The target was a DUF7848 domain-containing protein from an unclassified Streptomyces.

Target sequence: MSRALLRYVRHRIAQHPDTDVTYEAECLHCQWKATPSTDGAAVDVECMSHTGRSNHRGFRRICTSFAMVVRDDGQAPVMPGDGEQHSRPREGPTALA

Starting nanobody, numbered sequentially along the chain: ELQLVESGGGLVQAGGSLTVSCAASGFTFRYFRMHWSRQAPGKERELVATISAGGNAEYADTVKGRFTISRDNAKNTLYLQMNSLKPEDTAMYYCARRSFIDLDLFYWGQGTQVTVSG

Predicted complex (target, then binder):
């Protein structure tokens, strides 16, 4: 019963709103590492520059993202009360402007 | 454990400048958007500035052009440079990171007091 009902409530994967996809790279031949960045093309350029200086051509590339499963029905989550023993992190600041 | 520790607050005359800092630990700082908020006595907390992991900043209209948020991912430190300070900027300033538990909730530190006289 409950699993069938969950299949009918639409859900989606969304990137966590306070994270960005970040890119890193490490040379497989030496200890060189690219500067971590949210710009993957910039990391690739650093790797190519490293190859030009070193003739090292192999890299481990790392892409990091964080995701949440969210309901796709528009219903706002119900916030818990202000009980101290069950408190979560405090309510956030108001919106910009 | 997650910790956010604000510092650098103080008393400053109107028109002056001040930088507050936030030391972050207990999480991988470079992955996360970070926020500065403030709360004046008798007022609701308000978001002042936010900065993405990649360094893209957004500001409340009340501080645009006067305040600059920045971050040093190597030092796990968040900054707020405040210029042209006004008495209305008097508040407790809090560094914050959004919770993974609930998108409406944030972790923040104890705050640092900024008082603008004149």
């Amino acid at each position: 019963m409950s699993r069938a009902l969950l299949r009918y409530v639409r859900h989606r994967i969304a990137q966590h709103p306070d994270t960005d996809v970040t890119y890193e790279a490490e040379c497989l031949h030496c200890q060189w590492k690219a500067t971590p960045s949210t710009d993957g093309a910039a990391v690739d350029v650093e790797c190519m520059s490293h190859t030009g200086r070193s003739n090292h051509r192999g890299f481990r590339r790392i892409c990091t993202s964080f995701a949440m499963v969210v309901r796709d029905d528009g219903q706002a989550p119900v916030m818990p009360g202000d009980g101290e023993q069950h408190s979560r992190p405090r309510e956030g600041p108001t919106a910009l402007a | 454990e997650l910790q956010l520790v604000e510092s650098g607050g103080g008393l400053v005359q109107a028109g002056g400048s001040l930088t507050v800092s936030c030391a972050a630990s207990g999480f991988t700082f470079r992955y996360f958007r970070m926020h500065w908020s403030r709360q004046a006595p008798g007022k609701e907390r308000e978001l002042v500035a936010t900065i993405s992991a990649g360094g893209n900043a957004e500001y409340a209209d009340t501080v645009k052009g006067r305040f600059t948020i920045s971050r040093d991912n190597a030092k796990n430190t968040l900054y707020l440079q405040m210029n042209s300070l006004k008495p209305e900027d008097t508040a407790m300033y809090y560094c914050a990171r959004r919770s993974f538990i609930d998108l409406d909730l944030f972790y923040w530190g104890q705050g640092t007091q900024v008082t603008v006289s004149g």

All structures were computer models, and all effects on binding were predicted from them, not measured.

The first candidate was R30Y in CDR1, where arginine had formed a salt bridge with target E24 and rested against P36. Predicted binding was stronger, and this became the parent, the design carried forward. Tyrosine kept P36 and both hydrogen-bonded to and lay against E24, so a ring with a polar tip may have suited this patch better than a charge.

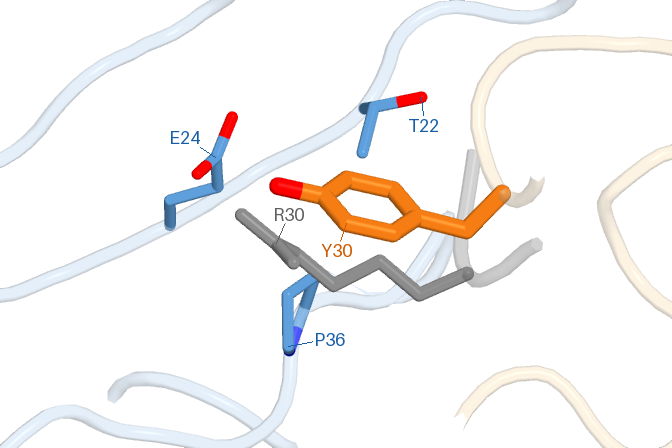
R30Y beside target T22, E24 and P36, with the old side chain gray, the new one orange and target residues blue. Each close-up shows one of several predicted models, with close polar atoms joined by dashes; some don't hold up in repeat predictions, and the text doesn't count them.

R97Y/R98Y replaced two CDR3 arginines. R97 had only grazed target L96, whereas R98 had paired with D18, contacted H16 and P17, and hydrogen-bonded to the V78 backbone. The candidate ranked worse. Both tyrosines reached target D18, Y97 only faintly, but neither could complement its charge, a plausible cost.

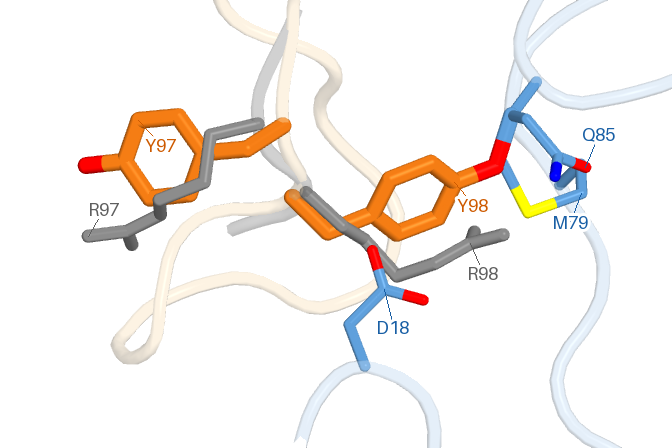
R97Y/R98Y with target D18, M79 and Q85.

R97T alone changed the arginine that had brushed target L96. Predicted affinity decreased. Threonine found no steady partner, and binder S37 and S99 lost hydrogen bonds to target P80 and H16, suggesting that R97 had helped indirectly.

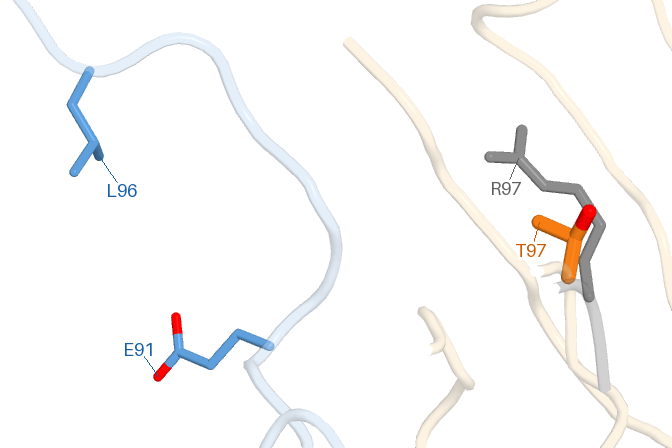
R97T with target E91 and L96.

R98F put an aromatic ring in place of the arginine paired with target D18. It was inferior by the score. Phenylalanine still lay against target H16 and D18, but the salt bridge and the bond to V78 were gone. Packing apparently could not replace those polar interactions.

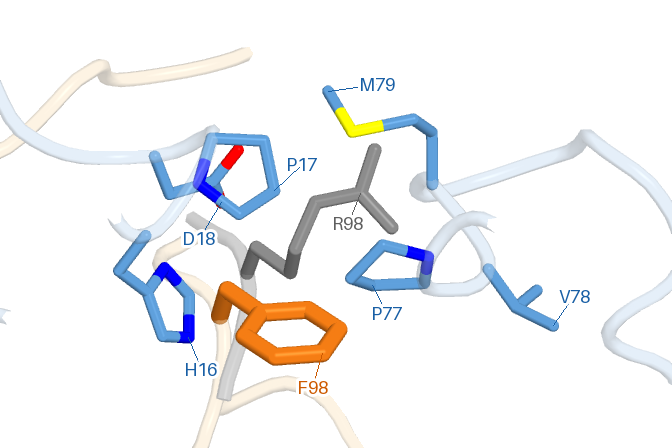
R98F among target H16, P17, D18 and V78.

F100H altered a CDR3 residue that had sat against target H16, T19 and F66. The ranking hardly moved, and the parent stayed. Histidine only skimmed target H16 and M68, so the contacts did not explain why it was tolerated.

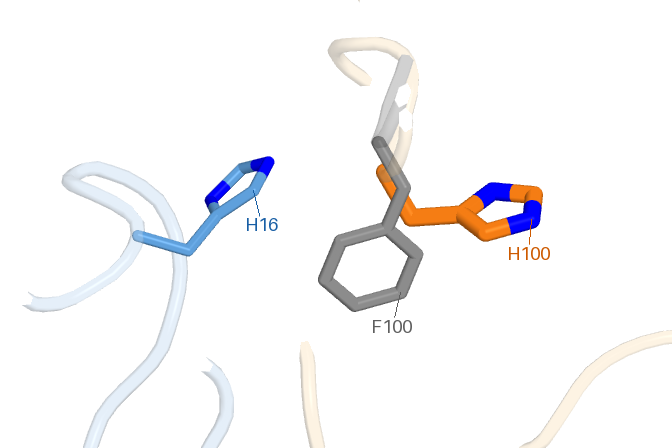
F100H beside target H16.

F100L/I101F/D104S changed that same phenylalanine along with CDR3 residues that had touched target R90 and V78, respectively. This candidate ranked better and became the parent. L100 kept target H16 and F66, F101 met G83 and E84, and S104 made a backbone-to-backbone hydrogen bond with G92. The binder also shifted from target P80 toward G92 and A95, and no single substitution could be credited.

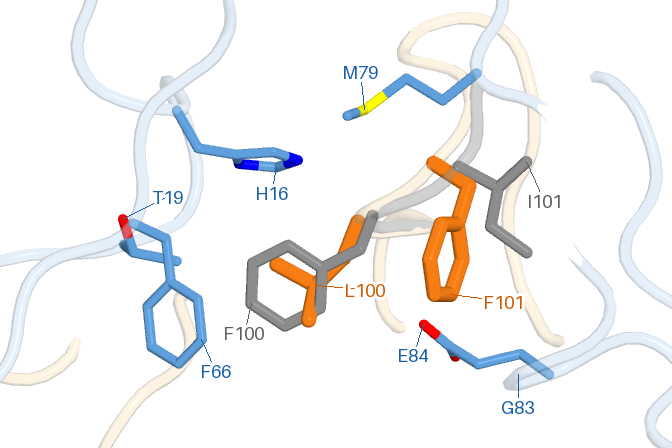
F100L and I101F with target H16, T19, F66, G83 and E84.

Next came Y59R/S99T/L105N. Y59 in CDR2 had grazed target L96, while in CDR3 the S99 backbone had bonded to H16 and L105 had lain along P89, R90 and E91. Predicted binding was about the same, and the substitutions were not kept. R59 had no steady contact and N105 only brushed target S87. T99 preserved the backbone bond, which may have limited the effect.

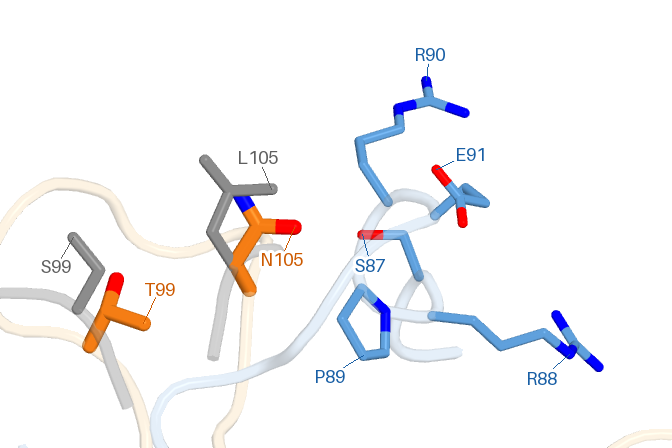
L105N and S99T with target S87 through E91.

Y30H/S104D/L105Y replaced the tyrosine on target E24 and P36, the serine bonded to G92 and the leucine along P89 to E91. It ranked about level with the parent, which was retained. H30 held only target P36, D104 met V78 and Y105 met H86. Renewed contacts with target P80 may have offset the losses.

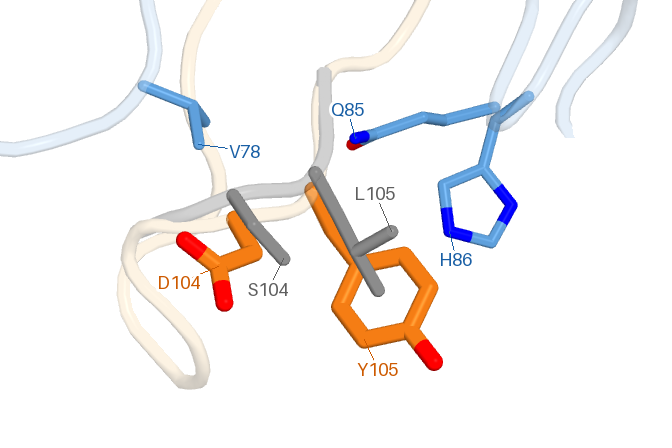
L105Y and S104D with target V78, Q85 and H86.

Y30F/Y31N/S99R changed both CDR1 tyrosines and the serine bonded to target H16. Y30 had hydrogen-bonded to target E24, and Y31 had covered T22, T64 and F66. Predicted affinity decreased sharply. F30 still packed but lacked the hydroxyl for E24, N31 bonded to target D20 and T22 but lost T64, and R99 paired with E91. The new polar contacts apparently did not compensate, though the causes could not be separated.

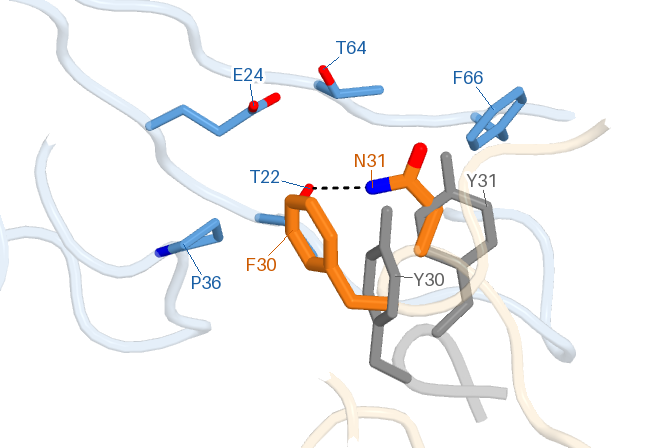
Y30F and Y31N with target T22, E24, P36, T64 and F66.

In Y30I/S104T/F106M, the old residues had hydrogen-bonded to target E24, G92 and R90, respectively, the latter two through their backbones. The candidate ranked worse. I30 touched target T22, P36 and S37, T104 skimmed G83 and H86, and M106 met E84. Losing those hydrogen bonds probably contributed.

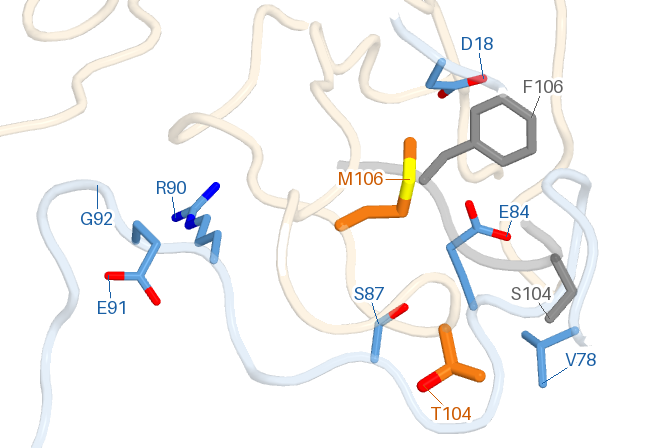
F106M and S104T with target E84, R90 and G92 among the residues shown.

Y31V/R33N involved the tyrosine spanning target T22, T64 and F66 and a CDR1 arginine held backbone-to-backbone with D18. Predicted binding was much weaker. N33 kept that bond and added another to D18, while V31 bonded to the target D20 backbone but no longer reached T64 or F66. The missing ring was a likely cause, although R33N may have shared the blame.

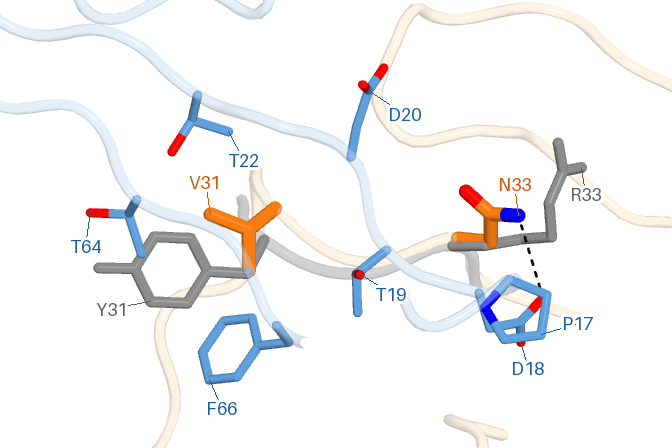
Y31V/R33N with target D18, D20, T22, T64 and F66.

L100K introduced a charge where leucine had nestled against target H16 and F66. By the score it was inferior. Lysine only grazed H16, and the pose shifted. Since histidine had also lost F66 here without a penalty, the trouble may have been a full positive charge beside this aromatic patch.

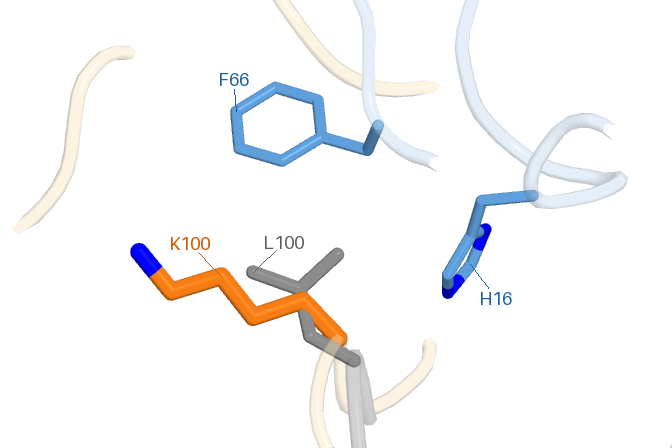
L100K beside target H16 and F66.

Y30R/S52I/Y107R replaced the tyrosine on target E24, a CDR2 serine brushing D20, and a CDR3 tyrosine against E84, S87 and P89. It ranked far worse. R30 and R107 formed salt bridges with target E24 and E91, I52 remained marginal, and binder L100 lost target F66. Charge pairs seemed a poor exchange for aromatic packing.

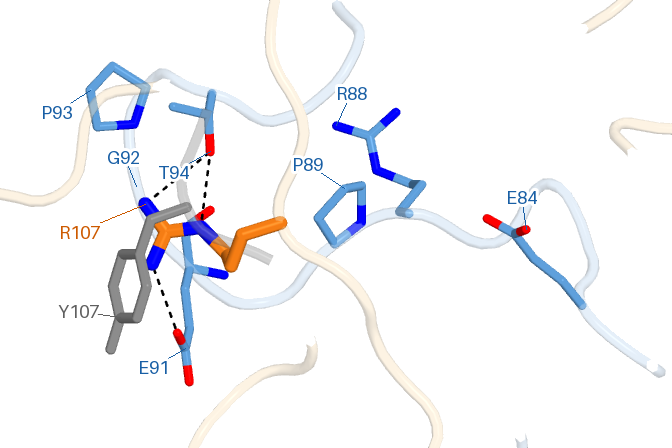
Y107R with target E84, P89 and E91 among the residues shown.

Y31N alone changed the ring lying across target T22, T64 and F66. Predicted affinity decreased. Asparagine hydrogen-bonded to T22 and still touched F66 but lost T64. With no contact changes elsewhere, this suggested that these target strands favored a broad side chain.

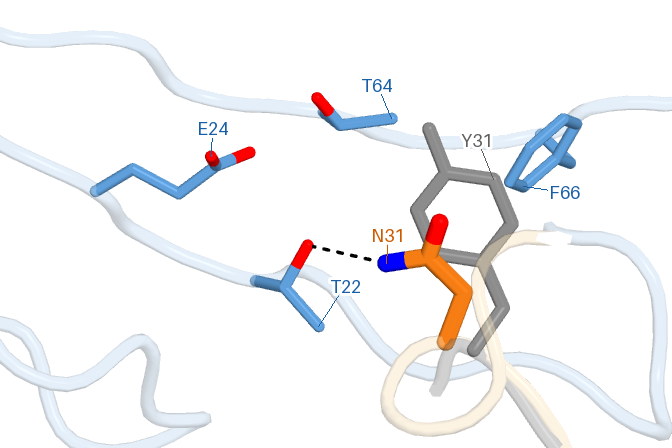
Y31N with target T22, E24, T64 and F66.

Y30K exchanged the tyrosine on target E24 and P36 for lysine. The result was far weaker predicted binding. Like the original arginine, lysine formed a salt bridge with E24 and touched P36, without packing against E24. Exposed salt bridges often repay little of the cost of shedding water and ordering a flexible chain, which could explain both results.

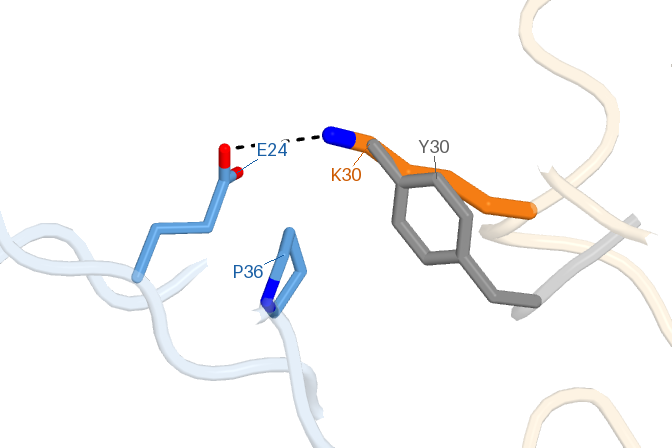
Y30K beside target E24 and P36.

R98Y/Y107G replaced the arginine paired with target D18 and the tyrosine against E84, S87 and P89. This candidate was greatly inferior by the score. Y98 touched target D18 and bonded to the H86 backbone, while G107 scarcely reached P93. The missing salt bridge was again a likely cost, perhaps compounded by removing the ring at 107.

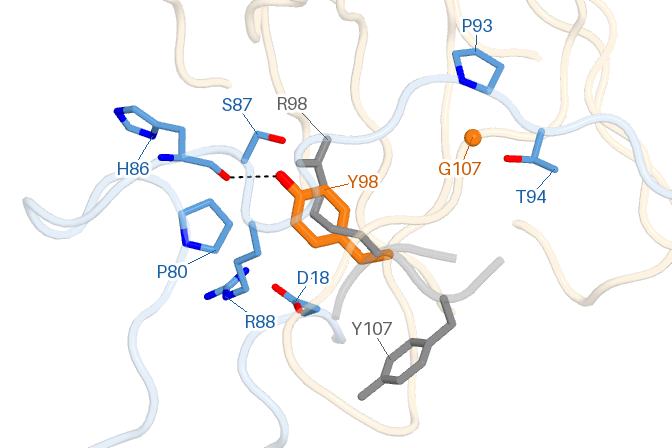
R98Y/Y107G with target D18, H86, S87 and P93 among the residues shown.

S104K/L105W changed the serine bonded to target G92 and the leucine along P89 to E91. Predicted affinity was essentially unchanged, so the parent stayed. Lysine had no steady partner, and tryptophan leaned on target R88 and R90. This part of CDR3 appeared to accept quite different side chains.

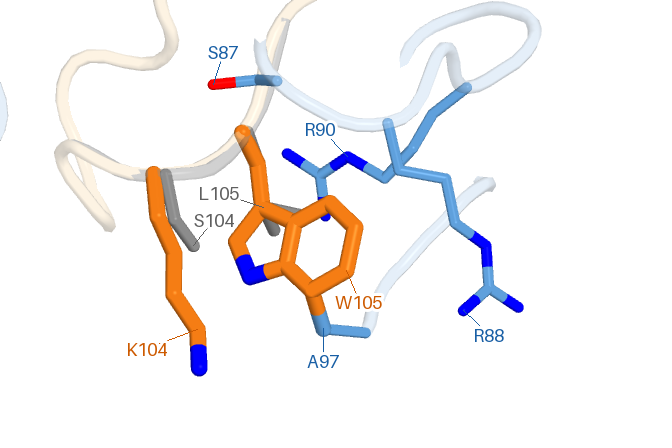
S104K/L105W with target S87, R88, R90 and A97.

F101K/S104E placed opposite charges where phenylalanine had touched target G83 and E84 and serine had bonded to G92. Predicted binding was stronger, and both substitutions were kept. K101 only brushed target M68, and E104 only V78 and H86, so direct contacts explained little. The gain may have come from the shifted pose, in which binder H35, S37 and L47 regained target P80, although the same contacts had returned earlier without a net benefit.

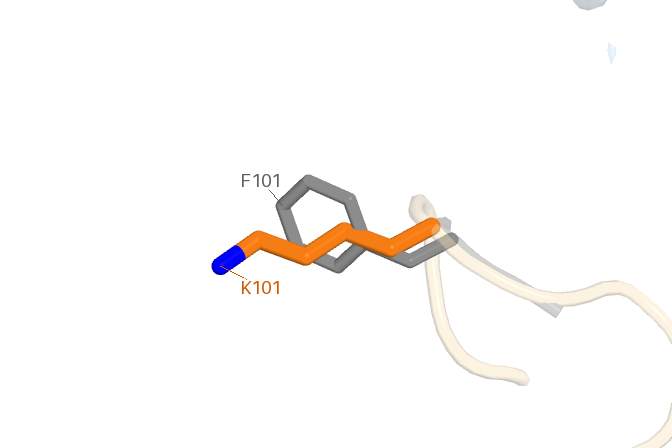
F101K, with no target residue near enough to be drawn.

That candidate, R30Y/F100L/I101K/D104E relative to the start, was the best overall. It ranked far better than the starting nanobody, with moderate confidence in its modelled interface.

Final sequence: ELQLVESGGGLVQAGGSLTVSCAASGFTFYYFRMHWSRQAPGKERELVATISAGGNAEYADTVKGRFTISRDNAKNTLYLQMNSLKPEDTAMYYCARRSLKDLELFYWGQGTQVTVSG

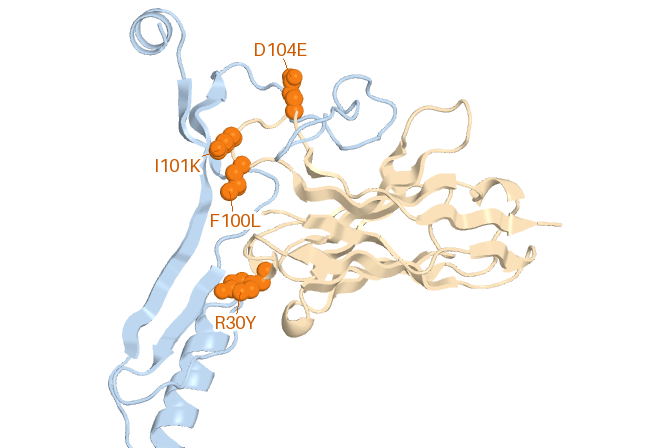
The final complex, with the target pale blue, the binder pale orange and side chains that differ from the start as orange spheres.

For this target, the predictions favored tyrosines at binder positions 30 and 31, the first packing and hydrogen-bonding at target E24 beside P36, the second covering T22, T64 and F66. They favored arginine at 98 to pair with target D18, which binder H35 and the R33 backbone also held. Leucines at 100 and 103 covered the target patch of H16, F66 and M68. In the best model, the CDR2 backbone also bonded to target D20, and binder S37, L47, F106 and W108 gathered around target P80. Binder positions 101, 104 and 105 looked more permissive, though they were only varied in combinations.

The predictions argued against a positive charge at binder position 30 or 100, a small side chain at 31, an aromatic residue at 98, and replacing R97 despite its slight direct contact. A new salt bridge alone was no reason to give up a well-packed ring.